A glutamate stands out among the leucines and alanines of one helix in the target, a diacylglycerol kinase family protein from Gammaproteobacteria. That helix and a neighboring strand form much of the site for a 75-residue minibinder. Every structure here is computed, and every effect on binding reflects a model's judgment of the interface, with nothing measured.

Target sequence: MLACAALTWKYRMTTPRWRLILNGKSAGNDELRDAVGHWRGQGVQLEVRVTWEDGDAERYVAEAINHGVDVIVAAGGDGTLSAVAETLAHREEPAEALPSLALI

Starting binder: DYFELTFRTFNKDAADAVAKAADARGSVTAVVSIDDDGDVFTLTFTWDKKKKFSLSLSPTPSAKDLFIGKIRKKD

Computed backbone of the complex, before any changes:
């Protein structure tokens, strides 16, 4: 039996995994914080990554792909969305192997 | 030689606002269409591989109006 020790754990851990990528200016945004709480309350396994310098968004997208993330959420305006979308577009994987992209 | 990014939403006004913002920039082609069901709106962005995707949104939609989409590579 696959993951006998985690059989019941596996079924509880089949929730969607999301990665929120945002710039530091948006880290204090109350509406965004409320949204994160809402999604987690619905059972989404969500982790946050804050960009600091050029290249961070690209690095975080690669990390999300390697971690098998289901959805990348790009928040904090057009710069972050643009970087995430561009990085995903230039990945060599087929579309079905890439996470979905969410816009807020 | 194009990239395509497609989002789906139930919120027509939000989709129209995002598409209008993209058209104002001129760097991305944005189209809003309605699915056969008549209540799902598809927002499609298309841009040349040799250009960068650029979109200016202000203000952003509420978190409960989340747009989720897929990126595709076009030859």
């Amino acid at each position: 039996m696959l993951a006998c020790a985690a059989l019941t754990w596996k079924y509880r851990m089949t929730t969607p995994r999301w990665r929120l990528i945002l710039n530091g200016k948006s880290a204090g945004n109350d509406e965004l914080r409320d949204a994160v709480g809402h999604w987690r309350g619905q059972g989404v396994q969500l982790e946050v990554r804050v960009t600091w310098e050029d290249g961070d968004a690209e690095r975080y997208v690669a990390e999300a792909i390697n971690h098998g993330v289901d959805v990348i959420v790009a928040a904090g305006g057009d710069g972050t969305l643009s970087a995430v979308a561009e990085t995903l577009a230039h990945r060599e994987e087929p579309a079905e192997a890439l996470p979905s992209l969410a816009l807020i | 030689d194009y990239f395509e990014l497609t989002f789906r939403t139930f919120n027509k006004d939000a989709a129209d606002a995002v598409a209008k913002a993209a058209d104002a920039r001129g760097s991305v082609t944005a189209v809003v269409s309605i699915d056969d069901d008549g209540d799902v709106f598809t927002l499609t962005f298309t841009w040349d591989k040799k250009k960068k995707f650029s979109l200016s949104l202000s203000p952003t939609p509420s978190a409960k109006d989340l747009f989720i989409g897929k990126i595709r590579k076009k030859d």

The glutamate is the target's E86, and the binder's W47, K52 and F53 gather around it. The binder's fourth strand pairs with the target strand at L101 and L103, while binder A63 and L66 lie against target W39. Each variant edits the incumbent, the best design so far, and edited positions always belong to the binder.

## Variant 1: positions 52 and 70

K52→Y and K70→N leave predicted binding about level. In its loop, Y52 keeps the contact with target E86, adds S82 and hydrogen-bonds to the backbone of A83. On the fourth strand, the shorter N70 bonds to target S100 but gives up the lysine's bonds to the backbone of A95 and L98. The changes may cancel, and the starting design remains the incumbent.

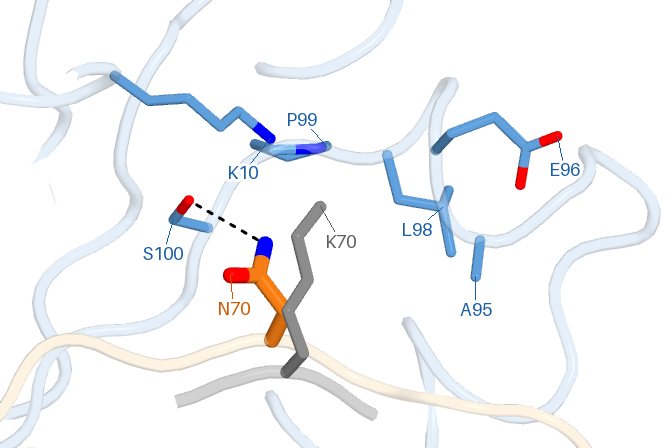
K70→N near target A95, L98 and S100, with the old side chain gray, the new one orange and target residues blue. Throughout, dashed lines are the polar contacts of just the one model drawn; the discussion ignores those that don't recur across predictions.

## Variant 2: positions 49 and 62

With K49→A and S62→K, the design comes out ahead in the prediction. Loop position 49 only grazes target H90 before and after. S62, also in a loop, brushed target E31, and K62 has no consistent partner. These contacts do not explain the gain, but both edits are carried forward.

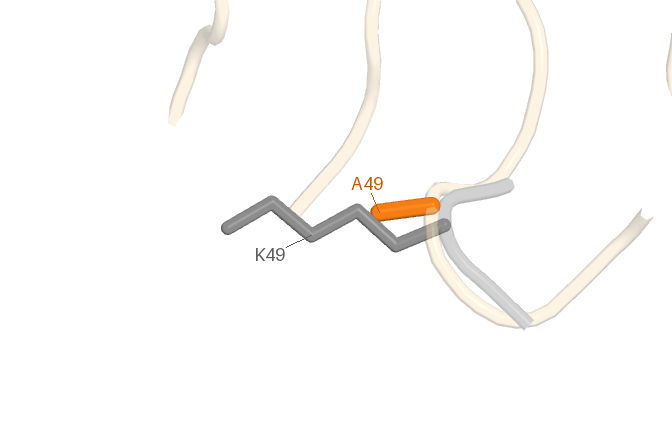
K49→A, with no target residue close enough to draw.

## Variant 3: positions 7 and 67

F7→L and F67→A make little predicted difference. On the first strand, L7 touches target L103 as the phenylalanine did. A67 loses the ring's contact with L103 but retains the backbone hydrogen bond, which needs no particular side chain. Neither ring seems essential in this setting, and the incumbent stays.

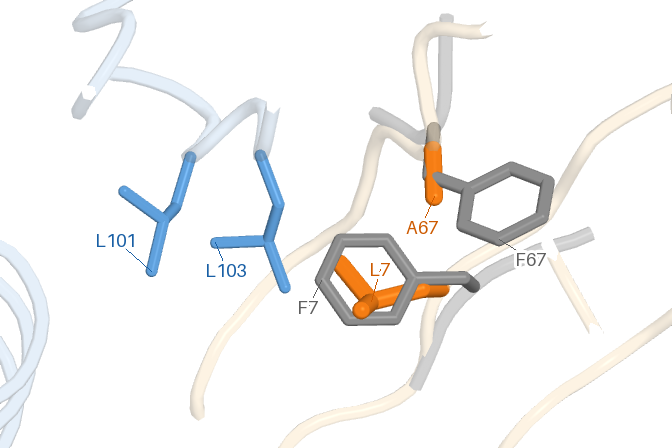
F67→A and F7→L beside target L101 and L103.

## Variant 4: positions 57, 61 and 67

Together, L57→S, P61→I and F67→L are predicted to boost binding. Loop residue 57 gives up its contacts with target D78, L81 and L103, and L67 keeps only the backbone bond to L103. In exchange, I61 rests against target I104, which the proline hardly reached, and binder I68 gains target V71. The new hydrophobic contacts may outweigh those lost, though no single edit can be credited. All three enter the incumbent.

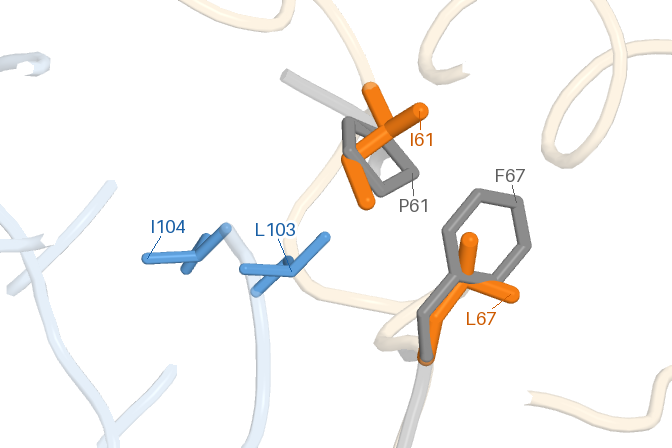
F67→L and P61→I beside target L103 and I104.

## Variant 5: positions 67 and 68

L67→A and I68→V bring a large predicted loss. The backbone bond from position 67 to target L103 survives, but V68 only skims the target strand, whereas I68 reached W18 and V71. Since alanine at 67 was tolerated in variant 3, suspicion falls on the smaller valine, although the backgrounds differ. Neither edit is kept.

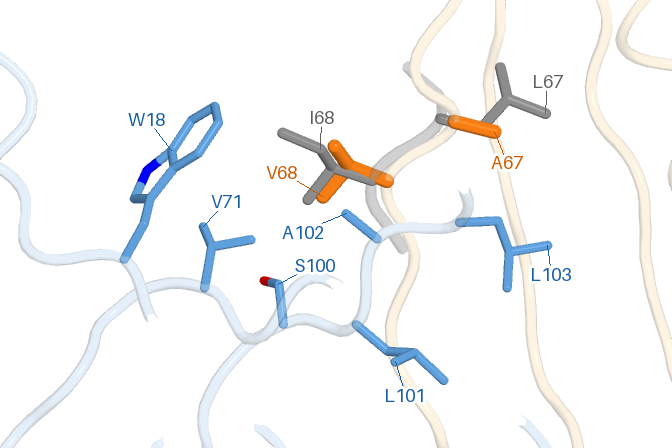
I68→V and L67→A among target W18, V71 and S100 to L103.

## Variant 6: positions 58 and 63

S58→A and A63→P give a predicted tie. A58 settles against target G77, which the serine only brushed. Farther along the loop, P63 adds target E31 and I104 to the alanine's contact with A35. A wider footprint need not mean a better prediction, and the incumbent holds.

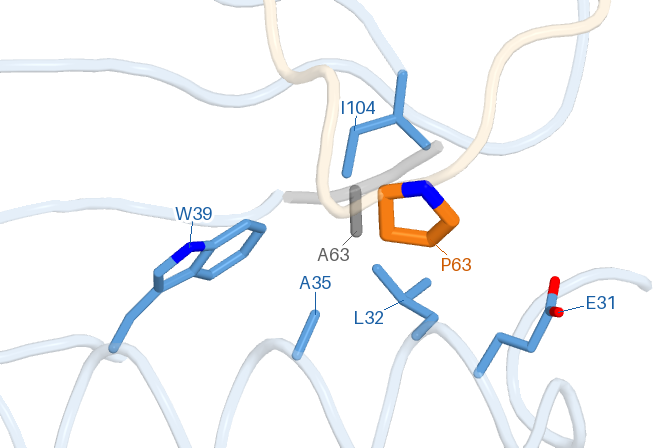
A63→P among target E31, L32, A35, W39 and I104.

## Variant 7: positions 7 and 47

After F7→I and W47→K, the design is far less likely to bind, by the model. It cannot be placed reliably on the target, so there are no new contacts to read. In the incumbent, F7 touches target L103, and W47, on the third strand, hydrogen-bonds to E86. Lysine could in principle pair with that glutamate, but it lacks the broad, rigid ring that may support this part of the interface. Either edit could be responsible, and both are dropped.

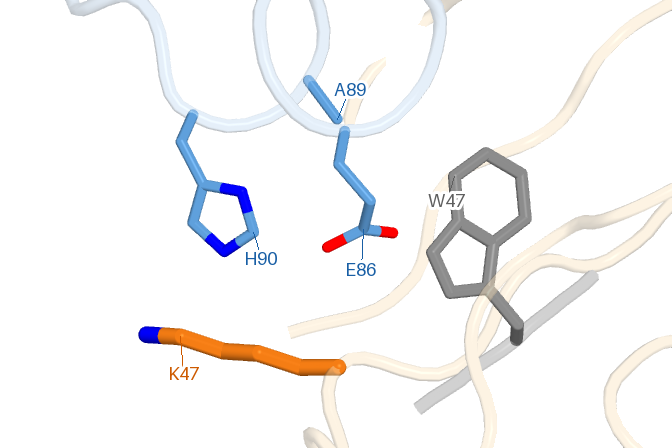
W47→K near target E86, A89 and H90, with the variant laid onto the earlier design's pose.

## Variant 8: positions 52 and 67

K52→F with L67→I makes a poorer predicted binder. F52 touches target S82 as well as E86, and I67 adds side-chain contact with L103, while binder I68 loses target V71. The ring removes a positive charge beside E86, but tyrosine did so without evident cost in variant 1. Isoleucine's branching near the backbone may instead disturb its neighbor's fit. The incumbent is unchanged.

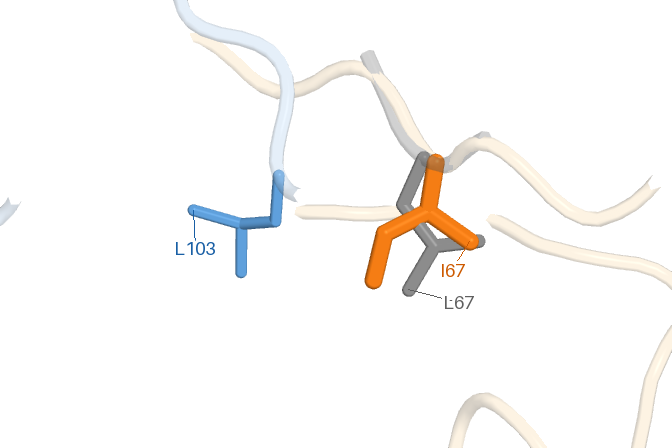
L67→I beside target L103.

## Variant 9: positions 63 and 66

A63→P and L66→M yield a predicted gain. P63 extends from target A35 to E31 and W39. In the same loop, M66 keeps the leucine's contacts with target W18, W39, A102 and I104 and also reaches V73, although binder I68 loses W18 and V71. A long, flexible methionine plausibly suits this hydrophobic pocket. Proline brought no gain in variant 6, which hints at M66 or the pairing without isolating either. Both edits are adopted.

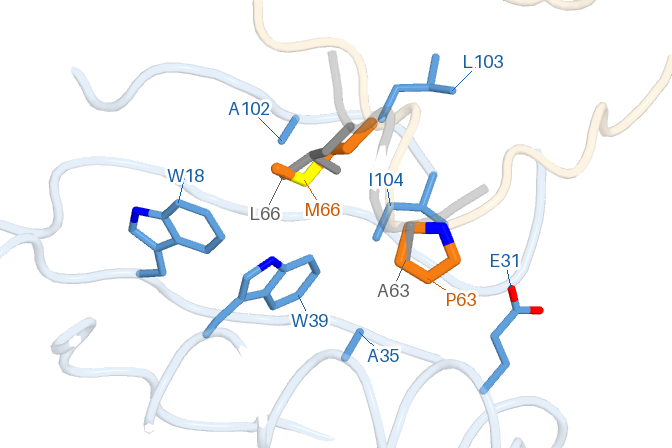
L66→M and A63→P among target W18, E31, A35, W39, A102 and I104.

## Variant 10: positions 55, 67 and 71

The combination of L55→V, L67→V and I71→M comes out far behind in the prediction. V55 draws closer to target D78 and L81, and V67 keeps the backbone bond to L103. On the fourth strand, M71 retains target L88 and A89 but loses A85. Binder S58 also loses its hydrogen bonds to target D78. A poorer fit along the helix may contribute, but the blame cannot be divided, and none of the edits survives.

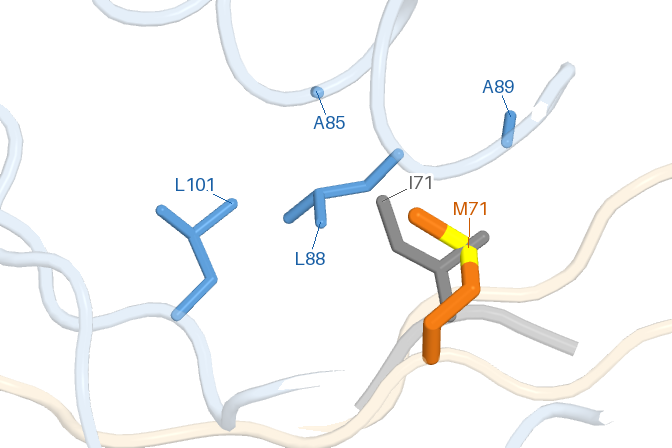
I71→M beside target A85, L88, A89 and L101.

## Variant 11: positions 62 and 67

K62→S and L67→Q are predicted to diminish binding. In the current incumbent, K62 forms a salt bridge with target E31, and serine replaces this with a hydrogen bond. Q67 preserves the backbone pairing but puts a polar group beside hydrophobic target L103. Either change could be costly, so the incumbent stands.

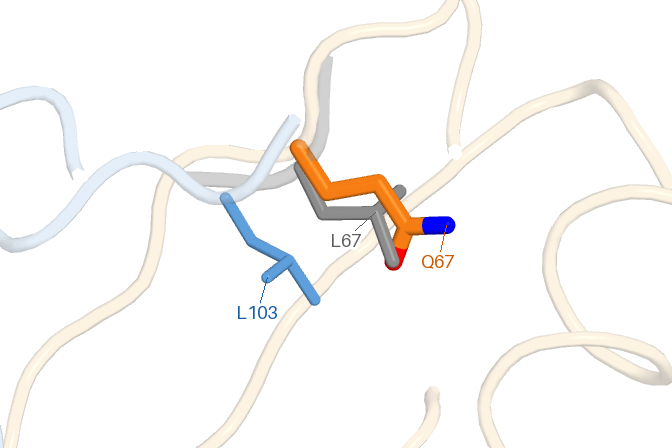
L67→Q beside target L103.

## Variant 12: positions 7, 47 and 73

F7→W, W47→N and K73→V produce a much poorer predicted binder. W7 adds contacts with target L81 and L101, but the small N47 loses both the bond to E86 and the contact with A89. On the fourth strand, V73 touches target A89 and forfeits the lysine's bond to the backbone of R91. Both replacements of W47 accompany large losses, which suggests that it matters, though position 7 changes each time too. The edits are discarded.

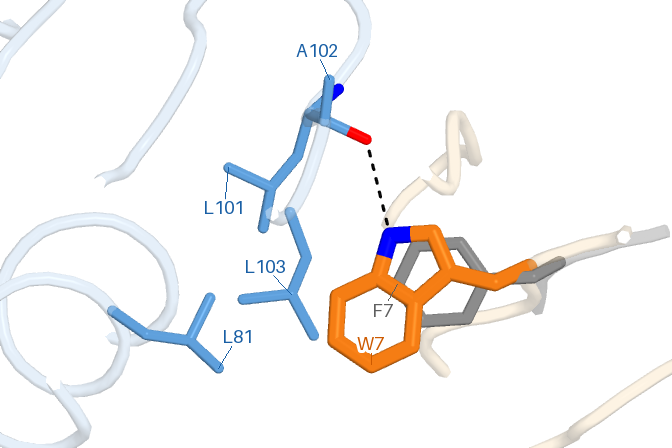
F7→W beside target L81 and L101 to L103.

## Variant 13: positions 67 and 68

L67→A and I68→V, now made on the incumbent carrying P63 and M66, again give a large predicted loss. This time the contacts offer no explanation: position 67 keeps its backbone bond to target L103, and position 68 still touches A102. Trimming both side chains may leave the strand less well supported. The incumbent keeps L67 and I68.

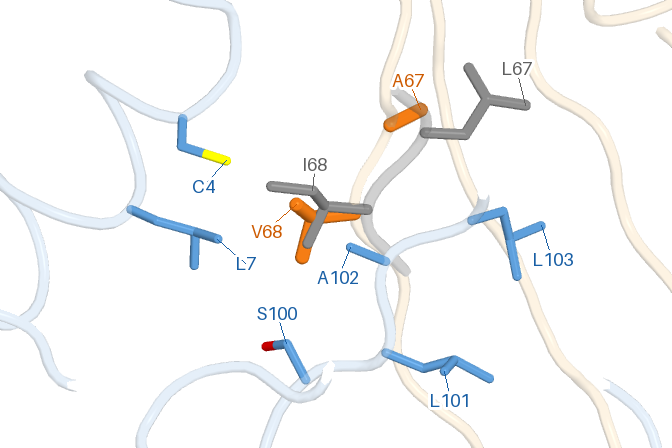
I68→V and L67→A near target C4, L7 and S100 to L103.

## Variant 14: positions 18 and 63

With V18→A and P63→F, predicted binding hardly moves. A18, on the binder's first helix, largely withdraws from target L103. F63 adds target L32 and I104 to the proline's contacts, while binder M66 loses target V73. There appears to be room for a ring at 63, but the pair offers no net benefit and is left behind.

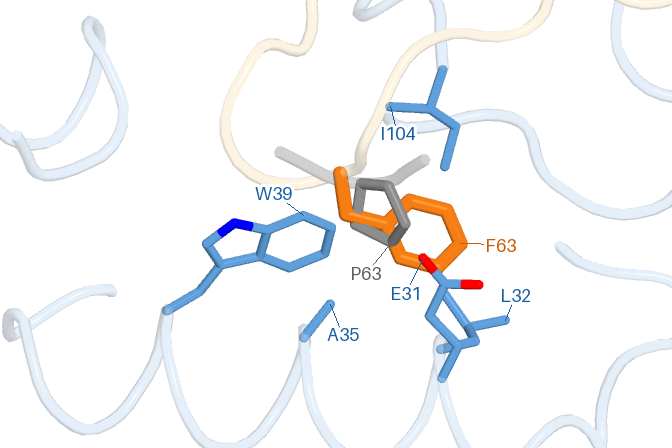
P63→F among target E31, L32, A35, W39 and I104.

## Variant 15: positions 51 and 53

K51→I and F53→Y leave the design much less likely to bind, by the model. Loop residue 51 loses only a glancing contact with target E86. F53 lay along target L81, S82, A85 and E86, whereas Y53 holds only A85 and E86. The hydrogen bonds from binder W47 to target E86 and from binder S58 to target D78 also vanish. The added hydroxyl may be hard to accommodate in this snug spot, though it is not tested alone. Neither edit goes forward.

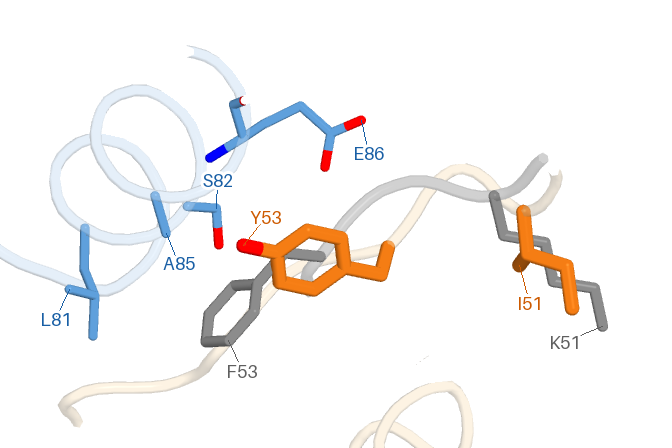
F53→Y and K51→I beside target L81, S82, A85 and E86.

## Variant 16: positions 5 and 63

L5→M and P63→E fall far behind in the prediction. M5, on the first strand, gains target A85. E63 hydrogen-bonds to target H38 and W39 but loses contact with E31, and binder M66 loses target V73 and I104. Alanine, proline and phenylalanine are all accommodated at 63, so a negative charge near E31 and the hydrophobic pocket is a plausible culprit. The incumbent remains.

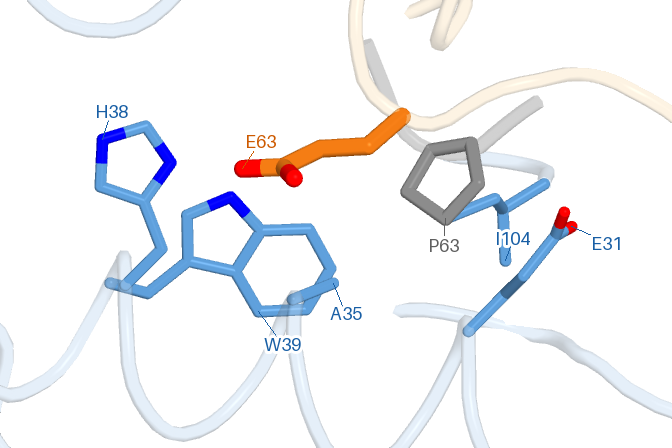
P63→E among target E31, A35, H38, W39 and I104.

## Variant 17: positions 54 and 60

S54→K and T60→K make a better predicted binder. Neither loop lysine has a lasting target contact, and S54 only grazed target S82. Binder P59, however, now meets target L103. The loop may have shifted, or the added positive charge may complement the site's acidic residues, but direct contacts do not settle the reason. Both edits are kept.

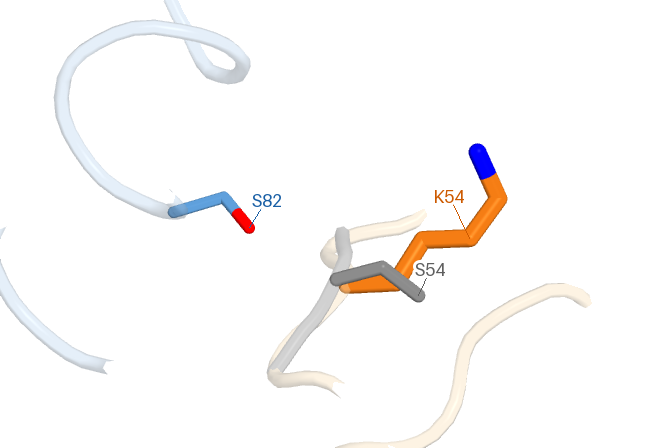
S54→K beside target S82.

The resulting design is the best overall, far ahead of the start in the prediction and with a confidently modelled interface. It carries K49→A, S54→K, L57→S, T60→K, P61→I, S62→K, A63→P, L66→M and F67→L.

Final binder: DYFELTFRTFNKDAADAVAKAADARGSVTAVVSIDDDGDVFTLTFTWDAKKKFKLSSSPKIKPKDMLIGKIRKKD

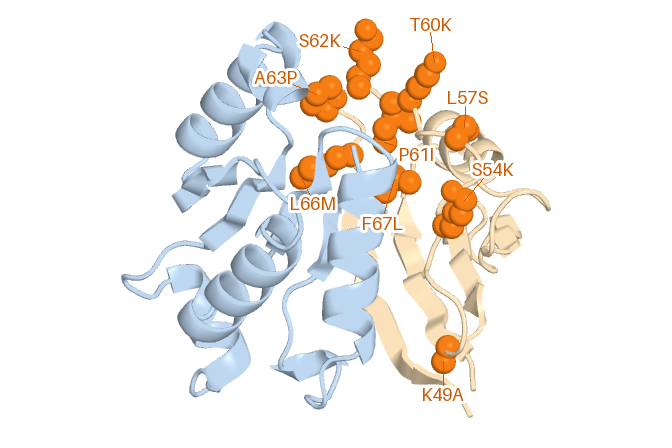
The final complex, with the target pale blue, the binder pale orange and side chains that differ from the start shown as orange spheres.

The predictions favor a binder that pairs its backbone with target L101 and L103 and covers the neighboring surfaces with well-fitted hydrophobic side chains. On the binder's pairing strand, that means leucine at 67 and isoleucines at 68 and 71. Against the helix bearing target E86, it means phenylalanine at 53 and a tryptophan at 47 that donates a hydrogen bond to the glutamate. Around target W18, W39 and I104, the favored binder loop supplies I61, a nonpolar residue at 63 and M66. At the margins, binder K62 and R72 form salt bridges with target E31 and E96.

Because the edits come in groups, the warnings about single positions are inferences. The predictions argue against shrinking binder positions 67 and 68 together, swapping W47 for lysine or asparagine, adding a hydroxyl to F53, or placing an acid at 63. They favor preserving these fits over simply adding contacts.